Student: The target is a bacterial HicB family protein, with this sequence: MKEYKGYTATIEVADDVLHGEIIGIRDVVTFEADSIPELQRAFEDSVDDYLEFCASEGVKPGKSFSGQFIIRTTPDLHRRVHSAAATAGESVNAWVAQILERETVK

The starting nanobody, numbered sequentially along its chain, is: QVQLAESGGGLVQPGGSLRLSCSASGGFFVARVMGWYRQAPGKQRELVASIEAGIERKTNYADSVKGRFTISRDNVEKRVYLEMNNLKPEDTAVYYCNAEIMGKDYWGQGTQVTVSS

Backbone model:
């Protein structure tokens, strides 16, 4: 699914219908469609409905992903990552992020 | 703001059929459960049928309507329907659309269903 306004969703097929649910938030937001093109449209509509509802209720909408998380690792791995980033002329954050992007594109 | 609007109520003879429709002007895709309640004069409002959002679309029916009423959900039209068949005088009530969103219940204004010979 193509990201929309910072939200993503999971898709599951049941009874020849494509079902979707927005992920990474506590609130329940769902949608469905009979085809992939309709599914993307239904997804975007559900996001807009969610944001409009939150605004009308004065509630801050949940965010699927902030782009930040904490990794807890061994001191030895931490040292090796730090050294590799320095050798590449990059911050630890930038070096790790490009590796994660490479490994998750597939 | 969430606004629910019912339609399809009316007067029908015993054994007849009606189809109620509920539209939502907002919050349709964030409603965990939508459904129909009814209230007859002098009685408490009672659940008639409900349908959950999500892949399973789990439905629940009051025992008094099982086999006669069918609830369904149309995400394209943003509507919930109640097909009422083999109607009986005891089904006479005001029928209310309900949506549960983030732990709060929202209600329509109600539509009258009268089953009378």
């Amino acid at each position: 699914m193509k990201e929309y306004k910072g939200y993503t969703a999971t898709i599951e097929v049941a009874d020849d219908v494509l079902h979707g649910e927005i992920i990474g938030i506590r609130d329940v937001v769902t949608f469905e469609a009979d085809s992939i093109p309709e599914l993307q449209r239904a997804f975007e509509d559900s996001v807009d409905d969610y944001l409009e509802f939150c605004a009308s209720e004065g509630v801050k909408p949940g965010k699927s992903f902030s782009g930040q998380f904490i990794i807890r690792t061994t001191p030895d791995l931490h040292r090796r990552v730090h050294s590799a980033a320095a050798t590449a002329g990059e911050s630890v954050n930038a070096w790790v992020a490009q590796i994660l992007e490479r490994e998750t594109v597939k | 703001q969430v606004q629910l609007a019912e339609s399809g109520g009316g007067l029908v003879q015993p054994g007849g059929s009606l189809r109620l429709s509920c539209s939502a002007s907002g919050g349709f895709f964030v409603a965990r459960v939508m459904g129909w309640y009814r209230q007859a004069p002098g009685k408490q409002r009672e659940l008639v049928a409900s349908i959950e959002a999500g892949i399973e679309r789990k439905t629940n029916y009051a025992d008094s309507v099982k086999g006669r009423f069918t609830i369904s959900r149309d995400n394209v039209e943003k509507r919930v329907y109640l097909e009422m068949n083999n109607l009986k005088p005891e089904d006479t009530a005001v029928y209310y659309c309900n949506a549960e969103i983030m732990g709060k219940d929202y209600w329509g204004q109600g539509t009258q269903v009268t089953v009378s010979s």

How does it sit on the target?

Tutor: It has no reliably predicted position. Every structure here is computed, and each substitution's effect is inferred from how a model rates the interface, not from measurement.

Student: What do G27Y in CDR1, R57W in CDR2 and I101E in CDR3 do together?

Tutor: Predicted affinity falls. Neither design settles into a convincing pose, so contacts cannot explain why.

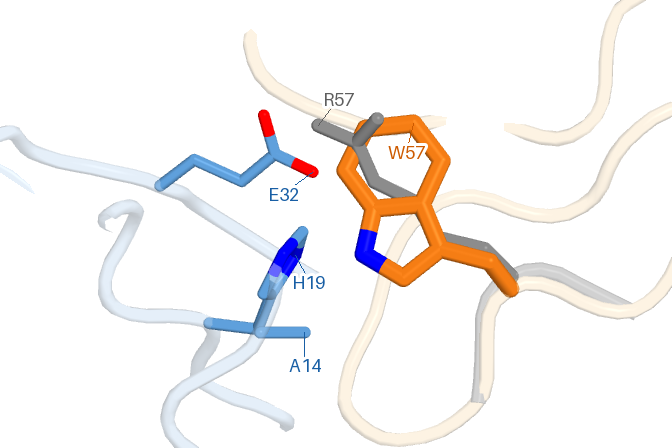
R57W near target A14, H19 and E32, with the old binder laid onto the new pose, the old side chain gray, the new one orange and target residues blue. These views use one predicted model apiece and draw its polar contacts as dashes; the text follows the consensus of the predictions, so the two can differ.

Student: And G54P in CDR2 with I101L?

Tutor: This is also a poorer predicted binder than the start. Proline restricts a backbone that glycine leaves flexible, but with the pose still uncertain, neither substitution can be singled out.

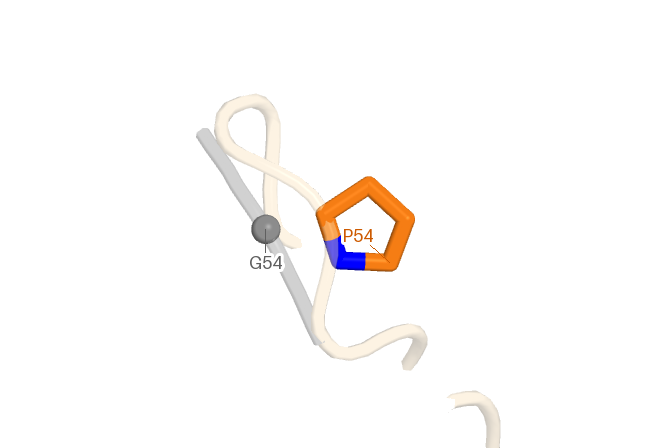
G54P, with the old binder laid onto the new pose and no target residue close enough to draw.

Student: What about Y106F in CDR3?

Tutor: Predicted affinity is about the same. The new ring, lacking tyrosine's hydroxyl, rests against target F53, but that brings no clear benefit, and the starting design stays.

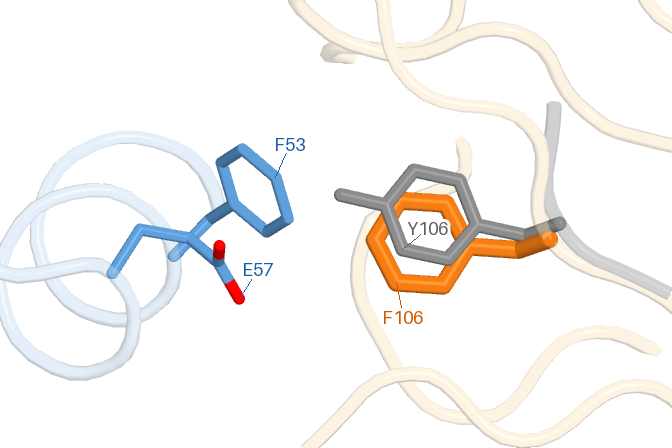
Y106F with target F53 and E57.

Student: How does F29H in CDR1 fare?

Tutor: Predicted affinity rises sharply, and the nanobody now has a defined pose. Binder H29 pairs backbone to backbone with target T30, on a strand, and its side chain also hydrogen bonds to that backbone. It lies against target F31, S46 and D49, and its own backbone bonds to D49. Histidine keeps a flat ring while adding polar nitrogens, which probably suits this partly polar spot between strand and helix. This becomes the best design so far.

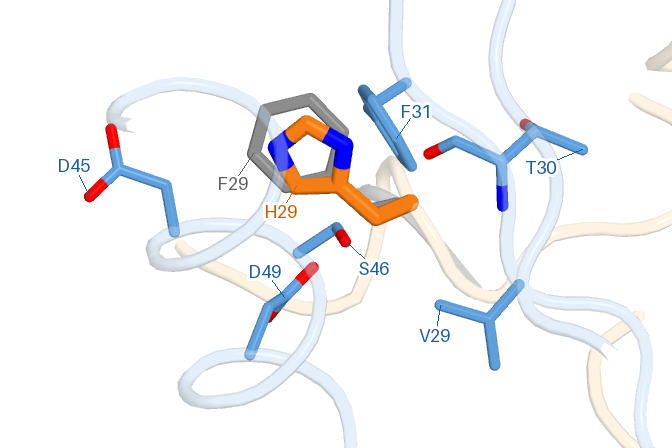
F29H with target V29, T30, F31, D45, S46 and D49.

Student: With H29 in place, what does F28G do next door?

Tutor: It makes a much poorer predicted binder. Binder F28 hydrogen bonds to target D49 through its backbone, whereas G28 makes no lasting contact. Binder G27 and H29 lose their backbone bonds to D49 too, although the H29 side chain gains one. Glycine may leave the loop too flexible to hold that arrangement.

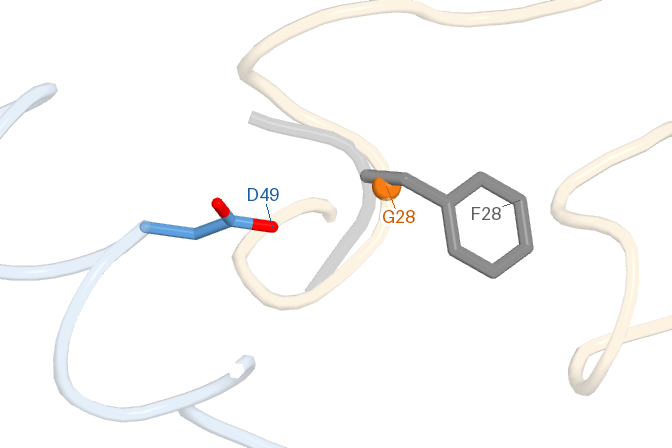
F28G with target D49.

Student: Suppose we combine G27F and R32K in CDR1 with R57P.

Tutor: Predicted affinity drops steeply. Binder F27 reaches target F53, but all three backbone bonds from binder positions 27 to 29 to target D49 vanish. Binder K32 touches target V28 as arginine does, while proline gives up binder R57's salt bridge with target E32. Either loss could matter.

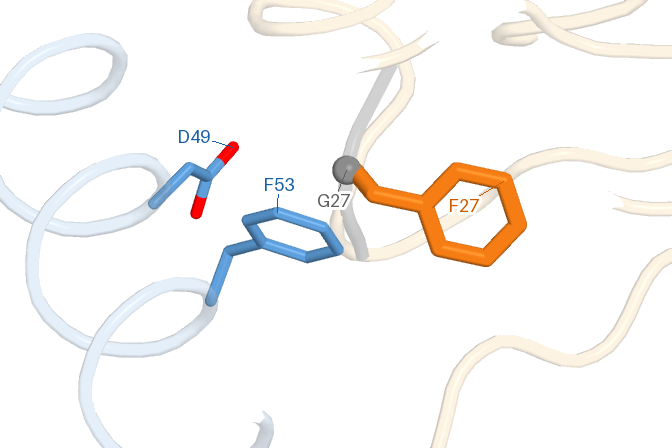
G27F with target D49 and F53.

Student: What about G27R with M102V in CDR3?

Tutor: Again, predicted affinity falls a long way. Binder R27 forms a salt bridge with target D49 and touches F53, but the backbone bonds from binder positions 27 and 28 to D49 go. Binder V102 retains methionine's contacts with target D27 and F53 and adds V59. The salt bridge may be a poor exchange for the backbone bonds, though the valine could also be responsible.

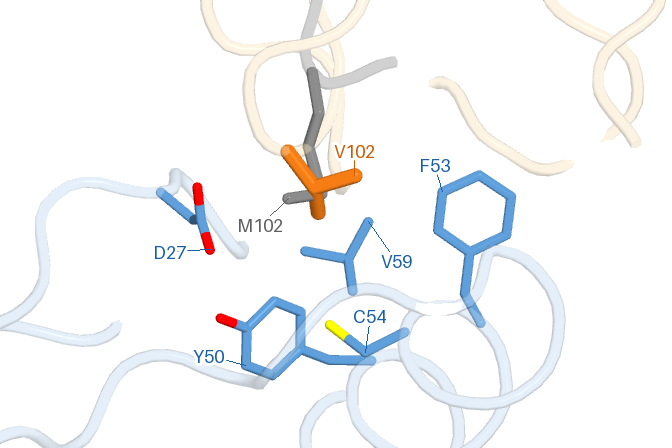
M102V with target D27, Y50, F53, C54 and V59.

Student: How do I55A and R57K, both in CDR2, turn out?

Tutor: They give a better predicted binder. Binder A55 loses isoleucine's contact with target A14, but still touches E12 and H19 and keeps the backbone bond to H19. Binder K57 preserves the salt bridge with target E32, and binder A53 now meets target T30. Smaller side chains may let the loop settle against the strands. The pair is carried forward, with the credit undivided.

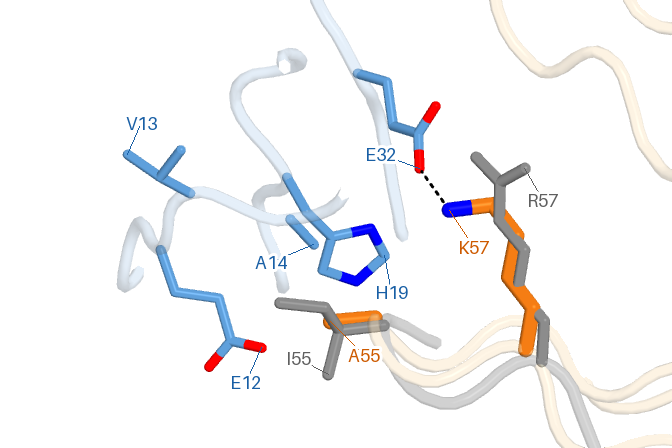
I55A and R57K with target E12, V13, A14, H19 and E32.

Student: What happens with M102W?

Tutor: Predicted affinity falls. Tryptophan touches target D27, F53 and C54, as methionine does, and reaches V59 as well. Elsewhere, binder V30 loses touch with target D49, binder R32 with target V28, and binder A53 with target T30. The rigid, bulky ring may be nudging the other loops away.

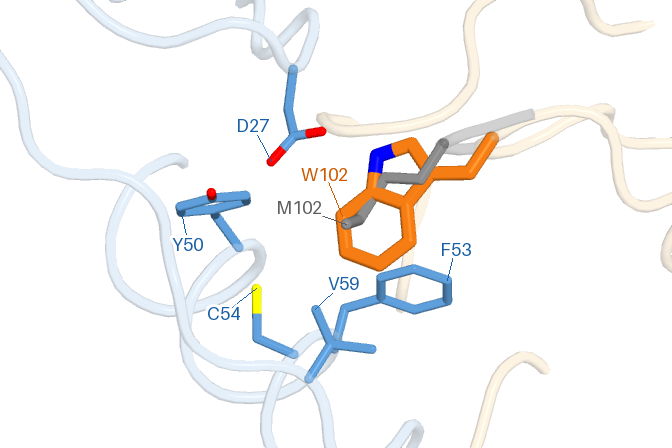
M102W with target D27, Y50, F53, C54 and V59.

Student: And V30A in CDR1 together with Y106G?

Tutor: The result is a poorer predicted binder. Binder V30 sits against target D49 and Y50, which alanine only grazes. Binder Y106 lies on target F53 and hydrogen bonds to E57, and glycine does neither. Both substitutions strip packing from the target's helix, which a new backbone bond from binder Q1 to target E57 apparently cannot offset.

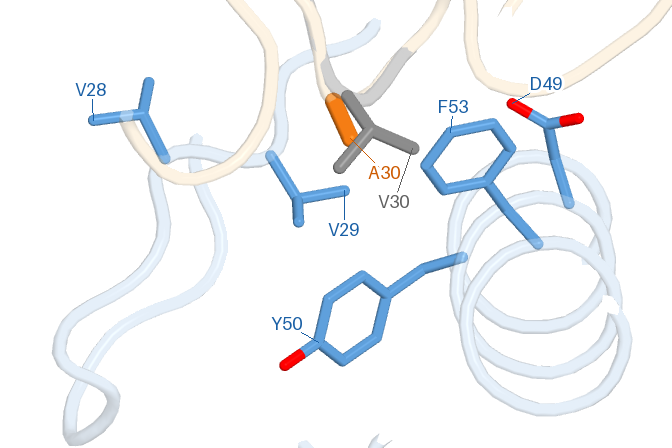
V30A with target V28, V29, D49, Y50 and F53.

Student: What does Y106N do alone?

Tutor: It lowers predicted affinity. Asparagine can hydrogen bond, but seems too short here, holding neither target F53 nor E57. Binder Q1 gains a bond to target E57 and binder M102 a contact with target Y50, yet this single substitution suggests that position 106's own contacts matter.

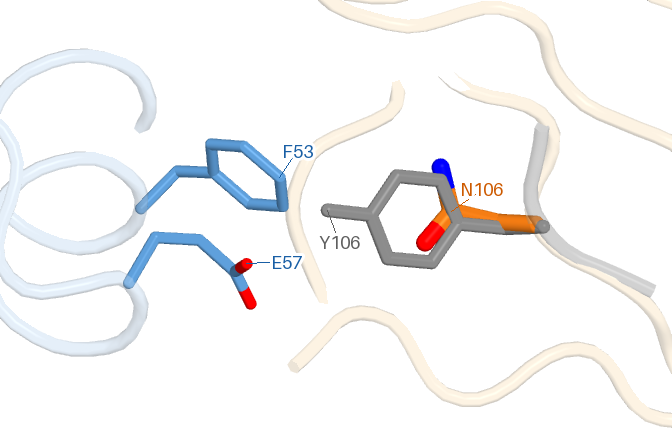
Y106N with target F53 and E57.

Student: How about V30Y with Y106R?

Tutor: Predicted affinity goes down. Binder Y30 touches target V29, Y50 and F53 and bonds to the helix backbone, while binder R106 forms a salt bridge with target E57 but leaves F53. Binder G27 and F28 lose their backbone bonds to target D49. The tyrosine may crowd CDR1, although its effect cannot be separated from the arginine's.

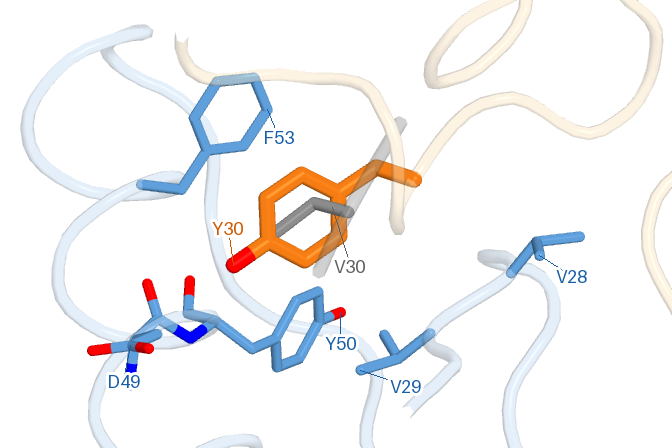
V30Y with target V28, V29, D49, Y50 and F53.

Student: What comes of G26K in CDR1, with I101M and K104R in CDR3?

Tutor: Predicted affinity rises. Binder G26 only brushes target D49, whereas K26 forms a salt bridge with target E52 and rests on S56. Binder R104 turns lysine's faint contact with target E57 into another salt bridge. Binder M101 touches target F53 as isoleucine does, and binder V30 loses contact with target D49. Long, positive side chains plausibly suit this acidic helix, though no substitution is isolated. All three enter the best design so far.

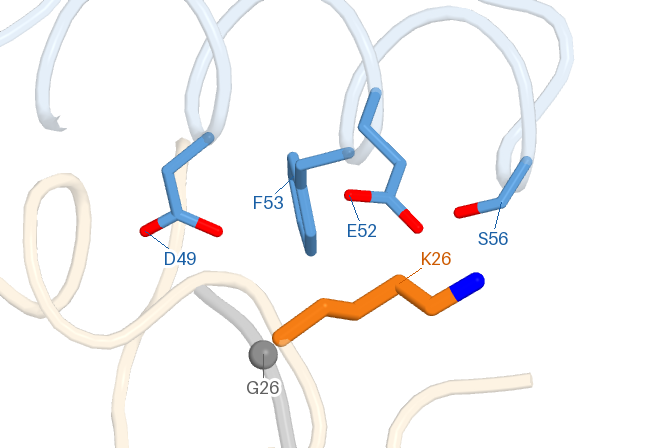
G26K with target D49, E52, F53 and S56.

Student: From there, what do G27H and K57N do?

Tutor: They make a far poorer predicted binder. Binder H27 keeps the backbone bond to target D49, adds further bonds to it, and touches E52 and F53. However, binder N57 loses the salt bridge with target E32, binder K26 loses its own with target E52, and the H29 side chain lets go of D49. Those losses seem to outweigh the local gains.

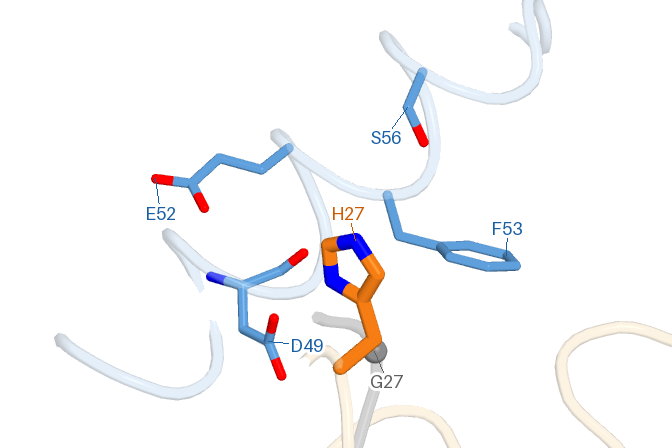
G27H with target D49, E52, F53 and S56.

Student: And Y106K by itself?

Tutor: Predicted affinity is essentially unchanged. Lysine's hydrocarbon stem lies on target F53 in place of the ring, and a salt bridge with target E57 replaces the hydrogen bond. Unlike asparagine, it appears able to do both of tyrosine's jobs. With no clear gain, Y106 stays.

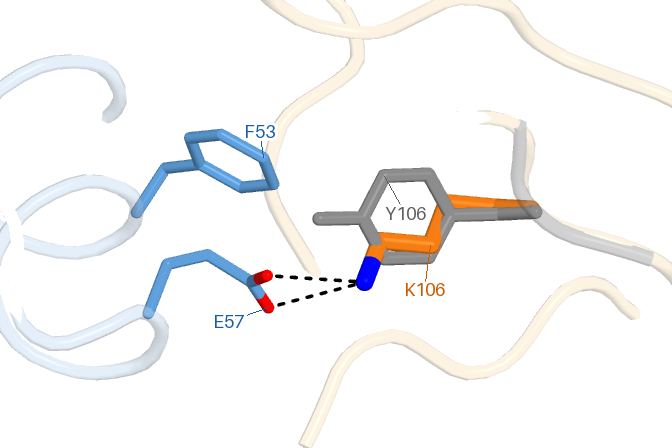
Y106K with target F53 and E57.

Student: What about K57H, M101W and R104M together?

Tutor: Predicted affinity falls sharply. Binder H57 touches target H19 but offers target E32 only a hydrogen bond, and binder M104 loses hold of target E57. Binder W101 still meets target F53. Binder K26 also parts from target E52, so the loss of salt bridges across the interface is a likely cause.

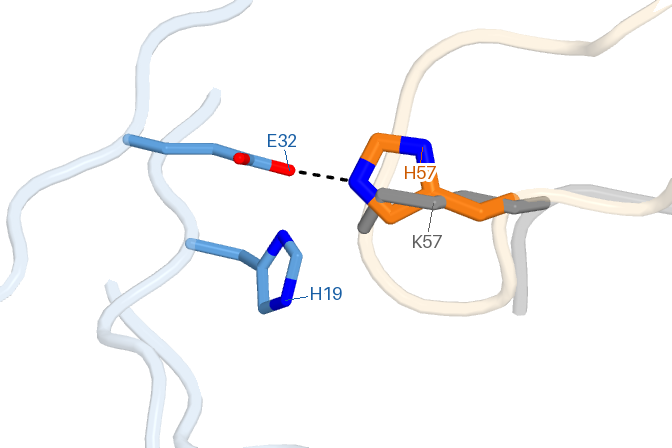
K57H with target H19 and E32.

Student: How does the combination of G27W, H29I and Y106H fare?

Tutor: It is a much poorer predicted binder. Binder W27 lies against target E52 and F53, and binder I29 keeps the backbone pairing with target T30, but positions 27 to 29 lose their hydrogen bonds to target D49. Binder H106 holds neither target F53 nor E57. Any of the three could contribute.

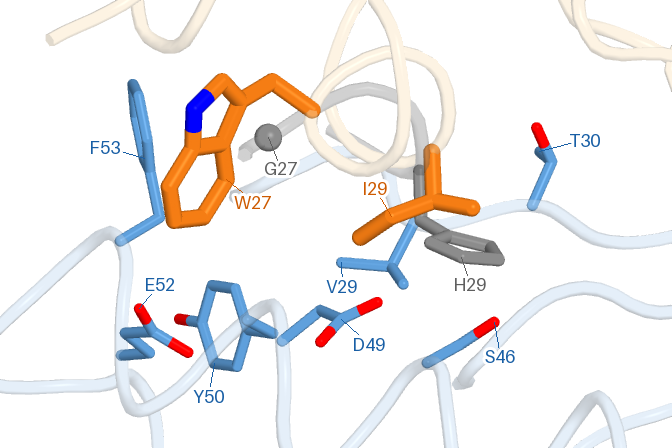
H29I and G27W with target V29, T30, S46, D49, Y50, E52 and F53.

Student: Which design is best overall?

Tutor: The one carrying G26K, F29H, I55A, R57K, I101M and K104R. It is a far better predicted binder than the start, with a confidently modelled interface.

Its sequence is: QVQLAESGGGLVQPGGSLRLSCSASKGFHVARVMGWYRQAPGKQRELVASIEAGAEKKTNYADSVKGRFTISRDNVEKRVYLEMNNLKPEDTAVYYCNAEMMGRDYWGQGTQVTVSS

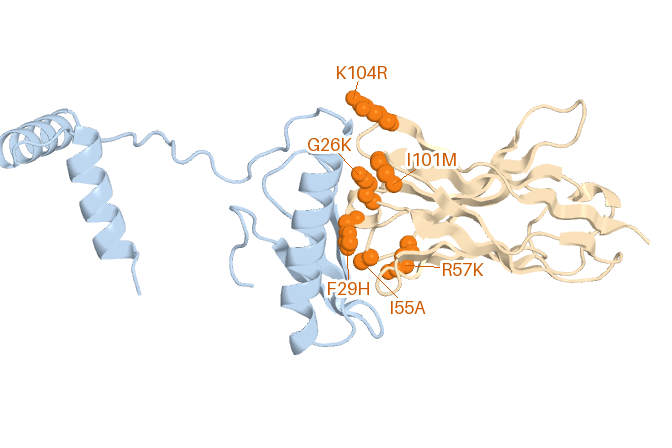
The final complex, with the target pale blue, the binder pale orange and side chains that differ from the start as orange spheres.

Student: So what does this target want from a binder?

Tutor: The predictions favor a CDR1 whose backbone at positions 27 to 29 bonds to target D49, with histidine at 29 pairing with target T30. They favor keeping binder F28 and G27. Every variant with a larger residue at 27 fares worse, though each carries other substitutions too.

Target F53 is the hydrophobic center, met by binder V2, V30, M101, M102 and Y106. Moderate size looks preferable at 30 and 102, and tyrosine or lysine at 106 can reach both F53 and target E57.

Around that center, the predictions favor positive side chains: binder K26 for target E52, binder K57 for target E32, and binder R104 for target E57. A small alanine suffices at binder position 55 beside target H19, and framework residues N75 and V76 also rest on target E32.

They disfavor glycine at binder position 28, tryptophan at 102, short side chains at 106, and extra contacts that come at the cost of the D49 backbone bonds or the salt bridges.